# Editing a minibinder against bacterial CbbRm

The target, CbbRm: MPEKIAQLARNATLRQLQVFECIANNQSFSKAAEQLHLTQPTVSMQVKKLSDILEVPLFEQIGRKVYLTEAGKILYDACRVILSQLSTVEQKINHLKGFSGGSVKMSVISTAQYFVPEVIHKFSQAYPDVTVLMRVGNKENLLERLNENKDDFYLLGQPPEDLNVNSSRIALNPLAFVANSSHPLVGKKLRIQDLTDEALLMRETGSGIRAQIDNVFKQFDFQPKVKMVLGGNEAIRLGLLQNLGITVASIPTLMKEIETGEISILNVKGFPINRHWYLTYPKGKDLSIAAEKMIELLKVEGQKMSDKAFGLFS

The starting binder, 63 residues long: RSLEFRLSNGSKIVIEFDDDDDDDFEDFMFEFMRYFMRAFKGERFEMYFDDDDNSFRMKIEKR

In silico complex, binder last:
């Protein structure tokens, strides 16, 4: 009889670990209770039992918010792994029961909309018995789902700071100045300062896309002359096609228009600004066969897009 | 909010959008649908849209 089974393993319940994790994620006992469909006294009692087992406080309250103690942070990291492994076991057992055509759950950063549909199309033709479940969101939404291990994998616009994940570049996402192909600056070697008097088409302040472009301009200490503020990417595209101005864009968003010769990339020193999309999932996660096949296809199609985009600047 | 695609080969694709990123939703939906329809050009499919307040169903058939 091994007498070295930890007190936590003997005395805690998985429900207590779930409650603890939910409180940490929400920084609130009341929000955790709401999410779990429990009463706040029940939630508090479950955490108290955990704290009693470990003989240390797991949370501290500073003002109206609840924060993890140092001991709470140690437990939180372990809870993510433990609960993730239980989800993985369920997936593997479902595979044994003949659910090999089950589902692939993925979360995708909204900026990846330009190549993911083609990947999903090819996947659905190759694996028609597998349901594709995709959630689209911003960086904060995806990081939250990653921390809660809600999906098989995650496609992010930048590498995560958490070292408990596998992450790899999946596709090139170059940002560059573009214009109507009839624009006088097409074909010229330019510095960004040569664009000071050009009419720029830009998204509204507050959009995520505008924020990205503003950061690029700060990097170059560039003060644009904003000619038009347009409330959608399609309006920007139409403005380019009507030669109303120039803009900075993610090149994959305009690949068709560049290929047909309607829109041209301006040759500006220091551009493109090469960004990437990153394929991410927790370290130690066992991926289903379906998820592995989707990832394989994402890598193949991401490489094709990267090669195509790179060729536009060579 | 969610979109569901059901293809003639039996494939099912469900796409959900987070509620708290609303300033770009209509723009993203338009862009996504444009690329999705391009990728699925010539295919027959049924599309179901479910917003918390509304739902509708659309069937795309080759004519």

The site had a strand part and a helical part. The binder's second strand lay alongside target residues Val132 to Val136, joined to them by backbone hydrogen bonds. The binder's helix faced a surface that included target Gln113, Tyr114, Pro117, Ile120 and His121, with Arg203 and Glu234 at the edge. Below, residues numbered above 100 belong to the target, and the rest to the binder.

Nothing was measured in a laboratory: every structure and outcome was computed. Each variant carried two edits and was compared with the parent, the best design up to that point.

## Arginine 38 to serine, alanine 39 to serine

This variant was predicted to bind about as tightly as the parent, which was kept. Ser38 removed a positive charge from beside target Lys256, while Ser39 gave up alanine's packing on Pro117 and its backbone hydrogen bond to His121. Relief of repulsion may have offset the lost contacts, or neither may have mattered much.

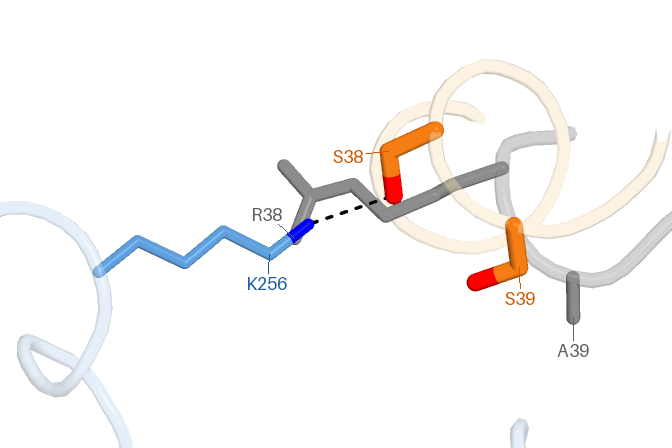
Serines 38 and 39 near target Lys256, with the old binder laid onto the new pose, old side chains in gray, new ones in orange and target residues in blue. Throughout, dashed lines are the polar contacts of just the one model drawn; the text goes by what most predictions agree on, which may be fewer bonds.

## Asparagine 9 to glutamine, tyrosine 35 to serine

Predicted affinity decreased, and the parent stayed. Gln9 rested against target Pro128 instead of hydrogen bonding to the backbone of Ser124. Ser35 touched Pro117 but lacked tyrosine's packing on Tyr114 and its hydrogen bond to the Thr253 backbone. Losing the large ring was a plausible cost, though either edit could have been responsible.

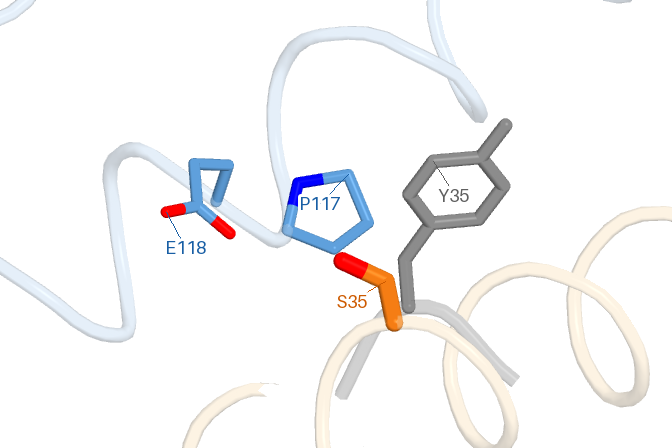
Tyrosine 35 to serine beside target Pro117 and Glu118, with the old binder laid onto the new pose.

## Phenylalanine 32 to serine, alanine 39 to leucine

Together these edits were predicted to diminish binding, so they were dropped. Phe32 had packed against target Pro117 and Met134, whereas the small, polar serine made no lasting contact. Leu39 reached Pro117, Glu118 and His121, but its backbone no longer bonded to His121. Added bulk at one position apparently could not replace hydrophobic packing at another.

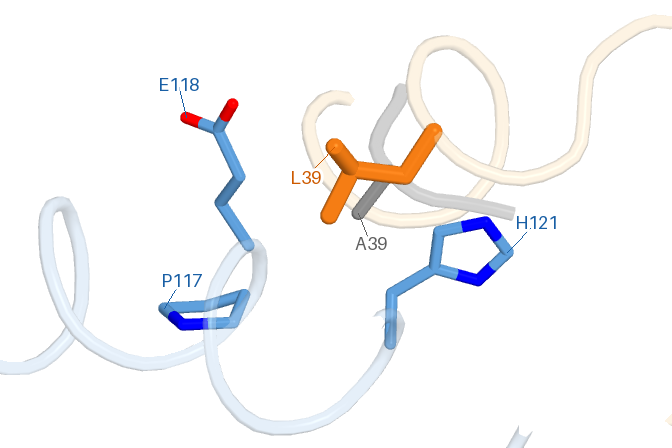
Alanine 39 to leucine with target Pro117, Glu118 and His121.

## Glutamate 16 to glutamine, glutamate 31 to aspartate

The predicted effect was neutral, and neither edit was retained. Gln16 traded a salt bridge with target Arg135 for a hydrogen bond and preserved the backbone pairing. The shorter Asp31 hydrogen bonded to Asn233 instead of the Glu234 backbone, and its charge no longer lay close to Glu234. The salt bridge from position 16 appeared dispensable.

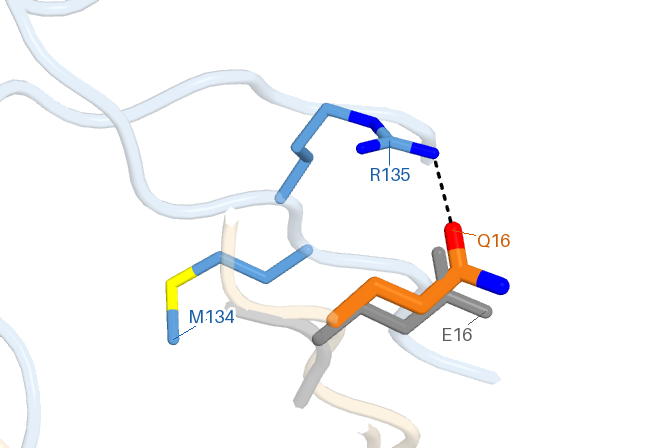
Glutamate 16 to glutamine with target Met134 and Arg135.

## Valine 14 to lysine, phenylalanine 40 to leucine

Predicted affinity hardly moved, leaving the parent in place. Like valine, Lys14 paired with target Val132 and Met134 through its backbone and lay against Leu133, as the hydrocarbon stem of a lysine can. Leu40 lost the ring's contact with Ile120 and only grazed His121. Binder Phe36 now touched His121, which may have compensated.

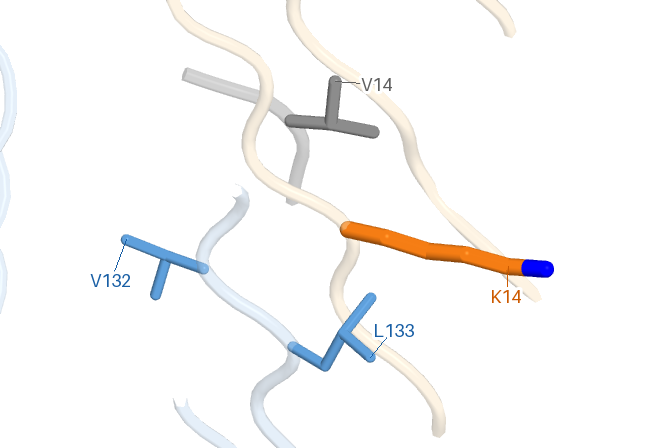
Valine 14 to lysine with target Val132 and Leu133.

## Phenylalanine 28 to arginine, glutamate 43 to arginine

The variant was predicted to bind more weakly and was discarded. Phe28 had packed on target Ser110, Gln113 and Val136, while Arg28 merely brushed Gln113. Arg43 lost glutamate's hydrogen bonds to His121 and Gln125. A charge in a partly hydrophobic space and the loss of a hydrogen bond acceptor were both possible explanations.

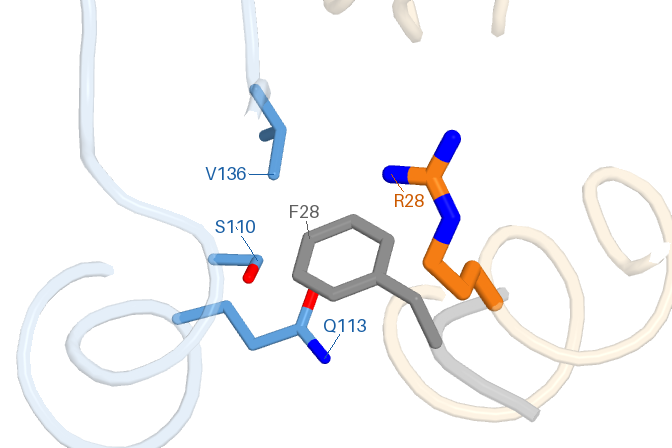
Phenylalanine 28 to arginine with target Ser110, Gln113 and Val136.

## Valine 14 to isoleucine, glutamate 16 to alanine

Binding was predicted to stay about the same, and the parent was unchanged. Ile14 reproduced valine's contacts. Ala16 lost both the packing and the salt bridge with target Arg135, yet its backbone still bonded to Met134 and Val136. This stretch of strand seemed to rely more on its main chain than on these side chains.

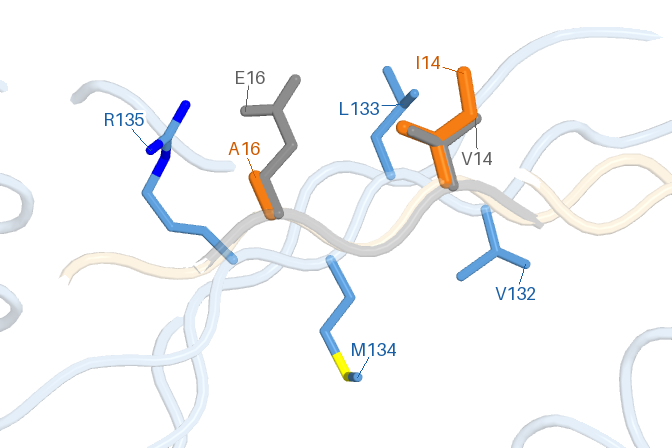
Valine 14 to isoleucine and glutamate 16 to alanine along target Val132, Leu133, Met134 and Arg135.

## Phenylalanine 17 to leucine, glutamate 31 to tryptophan

No clear change in binding was predicted, so the pair was set aside. Leu17 kept only a faint contact with target Val136. Trp31 spread across Gln113, Tyr114, Asn233 and Arg237, giving up glutamate's hydrogen bond to the Glu234 backbone along with its unfavorable charge. The broader packing either added little or was cancelled by the losses.

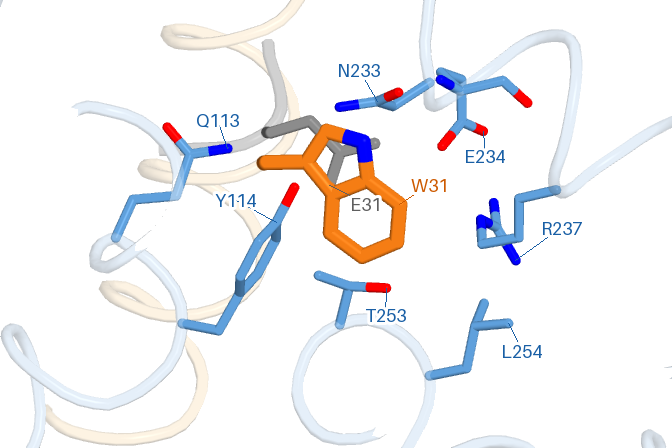
Glutamate 31 to tryptophan among target Gln113, Tyr114, Asn233, Glu234, Arg237, Thr253 and Leu254.

## Glutamate 16 to threonine, phenylalanine 28 to leucine

These edits were predicted to boost binding, and the variant became the parent. Thr16 kept the backbone bonds and the packing on target Arg135, without the salt bridge. Leu28 touched only Ser110, having left Gln113 and Val136.

Those local losses did not explain the gain. Threonine's branched side chain favors strands, however, and the smaller leucine may have let the helix settle differently: binder Phe36 gained contact with Ile120, and Ala39 shifted its packing from Pro117 to His121. Neither edit could be credited alone.

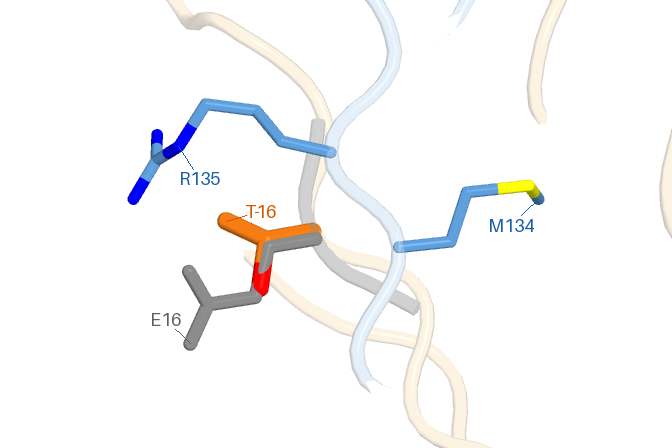
Glutamate 16 to threonine with target Met134 and Arg135.

## Isoleucine 13 to phenylalanine, leucine 28 to histidine

Relative to the new parent, the predicted effect was negative, and both edits were rejected. Phe13 still packed on target Ile120 and Val132, and His28 still met Ser110, so the partners offered no explanation. The ring at 13 may have been too bulky, or histidine too polar at 28.

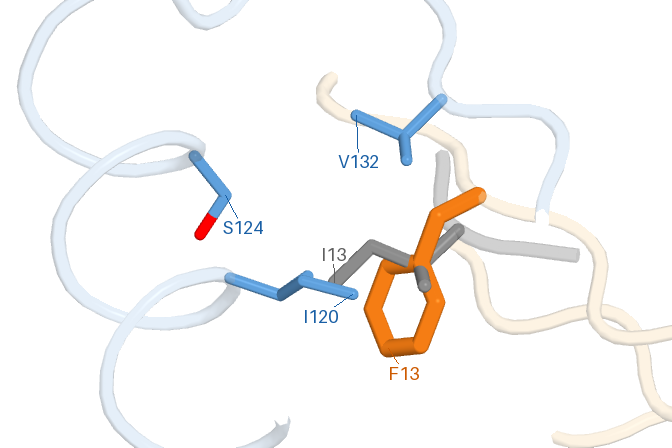
Isoleucine 13 to phenylalanine with target Ile120, Ser124 and Val132.

## Aspartate 18 to glutamate, alanine 39 to isoleucine

Weaker binding was predicted, and the parent stood. Glu18 preserved aspartate's contacts, including the salt bridge to target Arg135, and added Gly137. Ile39 packed on Pro117, Glu118 and His121 but, like leucine earlier, lost the backbone hydrogen bond to His121. Binder Tyr35 and Phe36 also lost some packing, suggesting that a large residue at 39 propped the helix away.

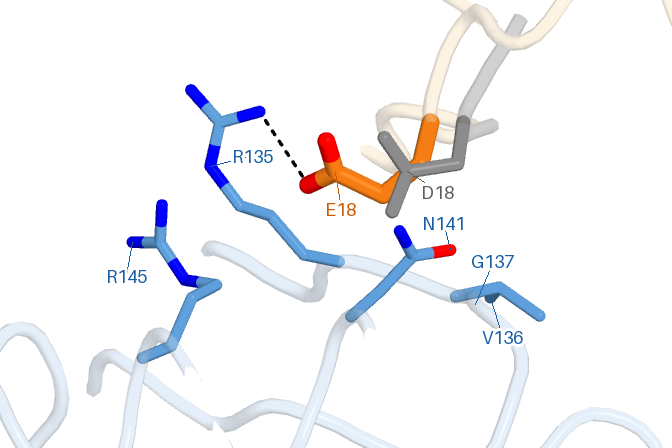
Aspartate 18 to glutamate with target Arg135, Val136, Gly137, Asn141 and Arg145.

## Tyrosine 35 to leucine, phenylalanine 40 to tyrosine

This pair was predicted to diminish binding and went no further. Leu35 held on to target Tyr114 and Pro117 but lost Gln113 and the hydrogen bond to the Thr253 backbone. Tyr40 stayed on His121 and added a hydrogen bond to Ser124. Together with the earlier serine variant, this pointed tentatively to a preference for tyrosine at 35.

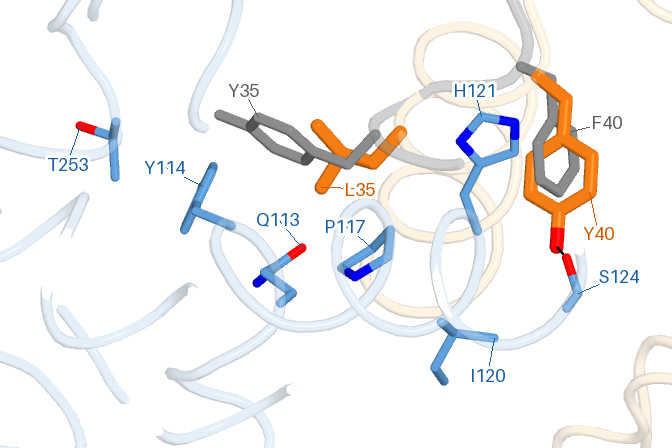
Tyrosine 35 to leucine and phenylalanine 40 to tyrosine with target Gln113, Tyr114, Pro117, Ile120, His121, Ser124 and Thr253.

## Phenylalanine 17 to isoleucine, aspartate 18 to tyrosine

Affinity was predicted to decrease, so the parent was retained. Ile17 still packed on target Val136. Tyr18 kept the backbone bond to Val136 and the contact with Asn141, but lost the salt bridge to Arg135 without finding new partners. That uncompensated loss, or the smaller side chain at 17, could have accounted for the decline.

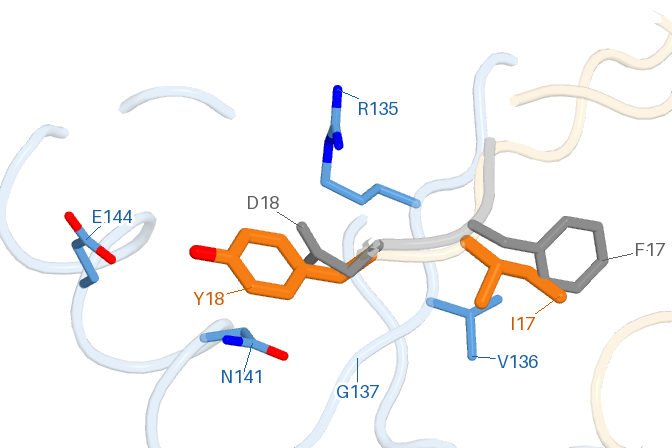
Phenylalanine 17 to isoleucine and aspartate 18 to tyrosine with target Arg135, Val136, Gly137, Asn141 and Glu144.

## Phenylalanine 32 to serine, phenylalanine 36 to histidine

The predicted effect was negative, and the variant was dropped. In this parent, the two rings together covered target Gln113, Pro117, Ile120, Met134 and Val136. Ser32 offered only a hydrogen bond to Gln113, and His36 touched only Pro117. Polar replacements probably left this largely hydrophobic patch poorly covered, consistent with the earlier variant carrying Ser32.

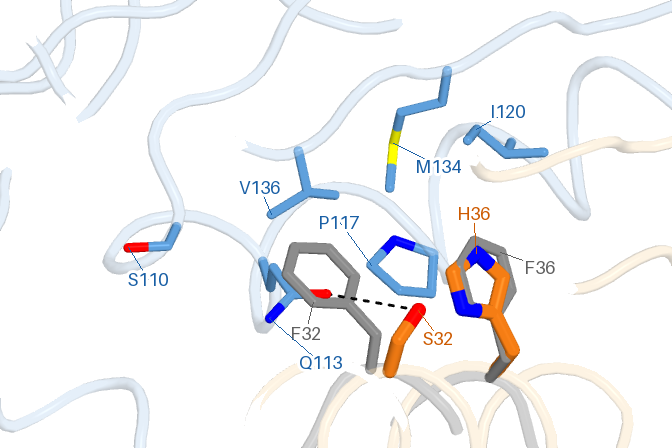
Phenylalanine 32 to serine and phenylalanine 36 to histidine with target Ser110, Gln113, Pro117, Ile120, Met134 and Val136.

## Aspartate 18 to leucine, aspartate 24 to isoleucine

This variant was predicted to bind more tightly and replaced the parent. Leu18 gave up the salt bridge but packed on target Arg135, Val136, Gly137 and Asn141, with the backbone bond intact. Ile24 made no persistent contact, yet it removed a negative charge from near Glu204. Better packing, less repulsion or both may have produced the gain.

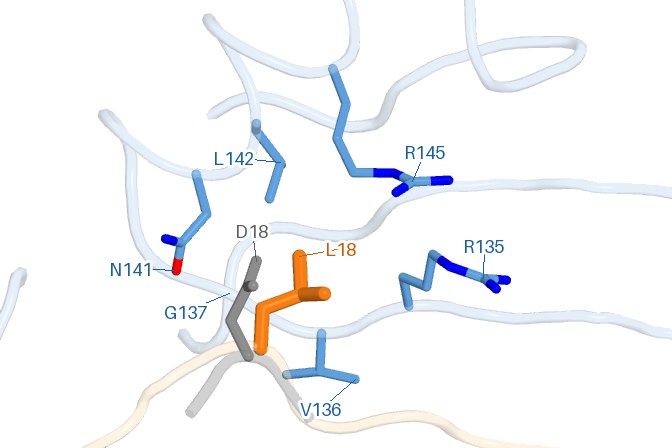
Aspartate 18 to leucine with target Arg135, Val136, Gly137, Asn141, Leu142 and Arg145.

## Phenylalanine 17 to leucine, leucine 18 to isoleucine

Predicted affinity decreased, and the edits were not adopted. Leu17 still met target Val136, and Ile18 kept all of leucine's partners while adding Arg145, so the contacts did not account for the result. Leu17 had appeared earlier in a neutral variant, which cast some suspicion on isoleucine's branching near the backbone, although Trp31 could have masked a cost there.

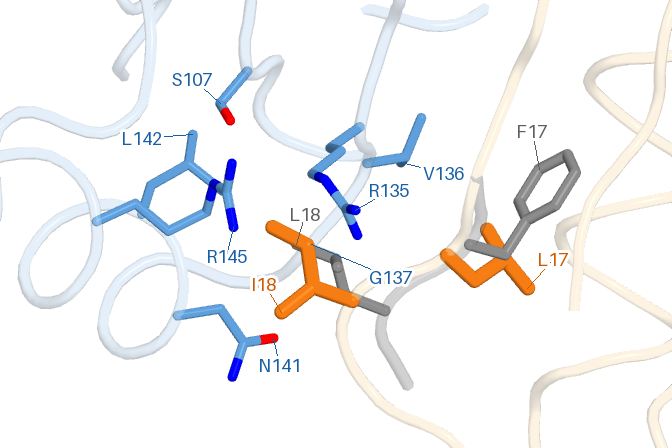
Phenylalanine 17 to leucine and leucine 18 to isoleucine with target Ser107, Arg135, Val136, Gly137, Asn141, Leu142 and Arg145.

## Lysine 12 to arginine, glutamate 43 to proline

The variant was predicted to bind more weakly, and the parent was kept. Arg12 matched lysine, packing on target Thr131 and pairing with the Val132 backbone. Pro43 lost the hydrogen bonds to His121 and Gln125. Their loss was the likelier cause, as it had also accompanied the decline with Arg43.

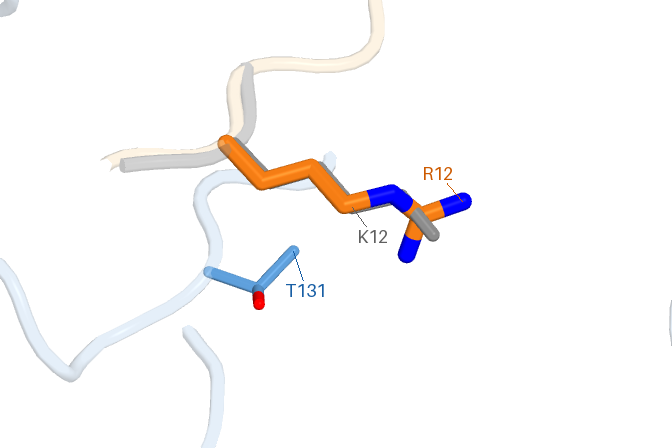
Lysine 12 to arginine beside target Thr131, with the old binder laid onto the new pose.

## The final design

The best design overall: RSLEFRLSNGSKIVITFLDDDDDIFEDLMFEFMRYFMRAFKGERFEMYFDDDDNSFRMKIEKR

It carried glutamate 16 to threonine, aspartate 18 to leucine, aspartate 24 to isoleucine and phenylalanine 28 to leucine. It was predicted to bind far more tightly than the starting binder, and its interface was modelled with confidence. At the edge, binder Asp27 and Arg34 formed salt bridges with target Arg203 and Glu234, respectively.

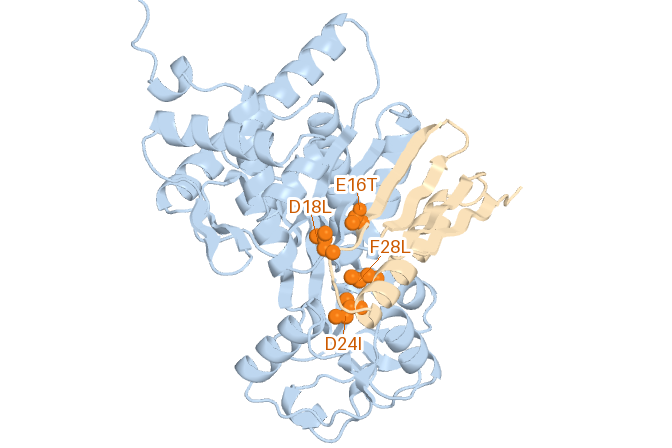
The whole final complex, with the target in pale blue, the binder in pale orange and side chains that differ from the start as orange spheres.

## What this target wants from a binder

Because edits came in pairs, preferences at single positions remained inferences. The predictions favored a strand whose backbone at binder positions 12, 14, 16 and 18 paired with target Val132, Met134 and Val136. Side chains at 14 and 16 could vary, and salt bridges to Arg135 were unnecessary. The favored strand had Ile13, Thr16 and Phe17, followed by leucine at 18 rather than a bulkier or differently branched residue.

On the helix, the predictions favored phenylalanines at 32 and 36 over target Pro117, Ile120 and Met134, tyrosine at 35 against Tyr114, leucine at 28 and a small residue at 39. Beyond it, they favored glutamate at 43 to hydrogen bond with His121 and Gln125. They argued against polar replacements at 28, 32 and 36, bulk at 13 or 39, and possibly an acidic residue at 24, near target Glu204.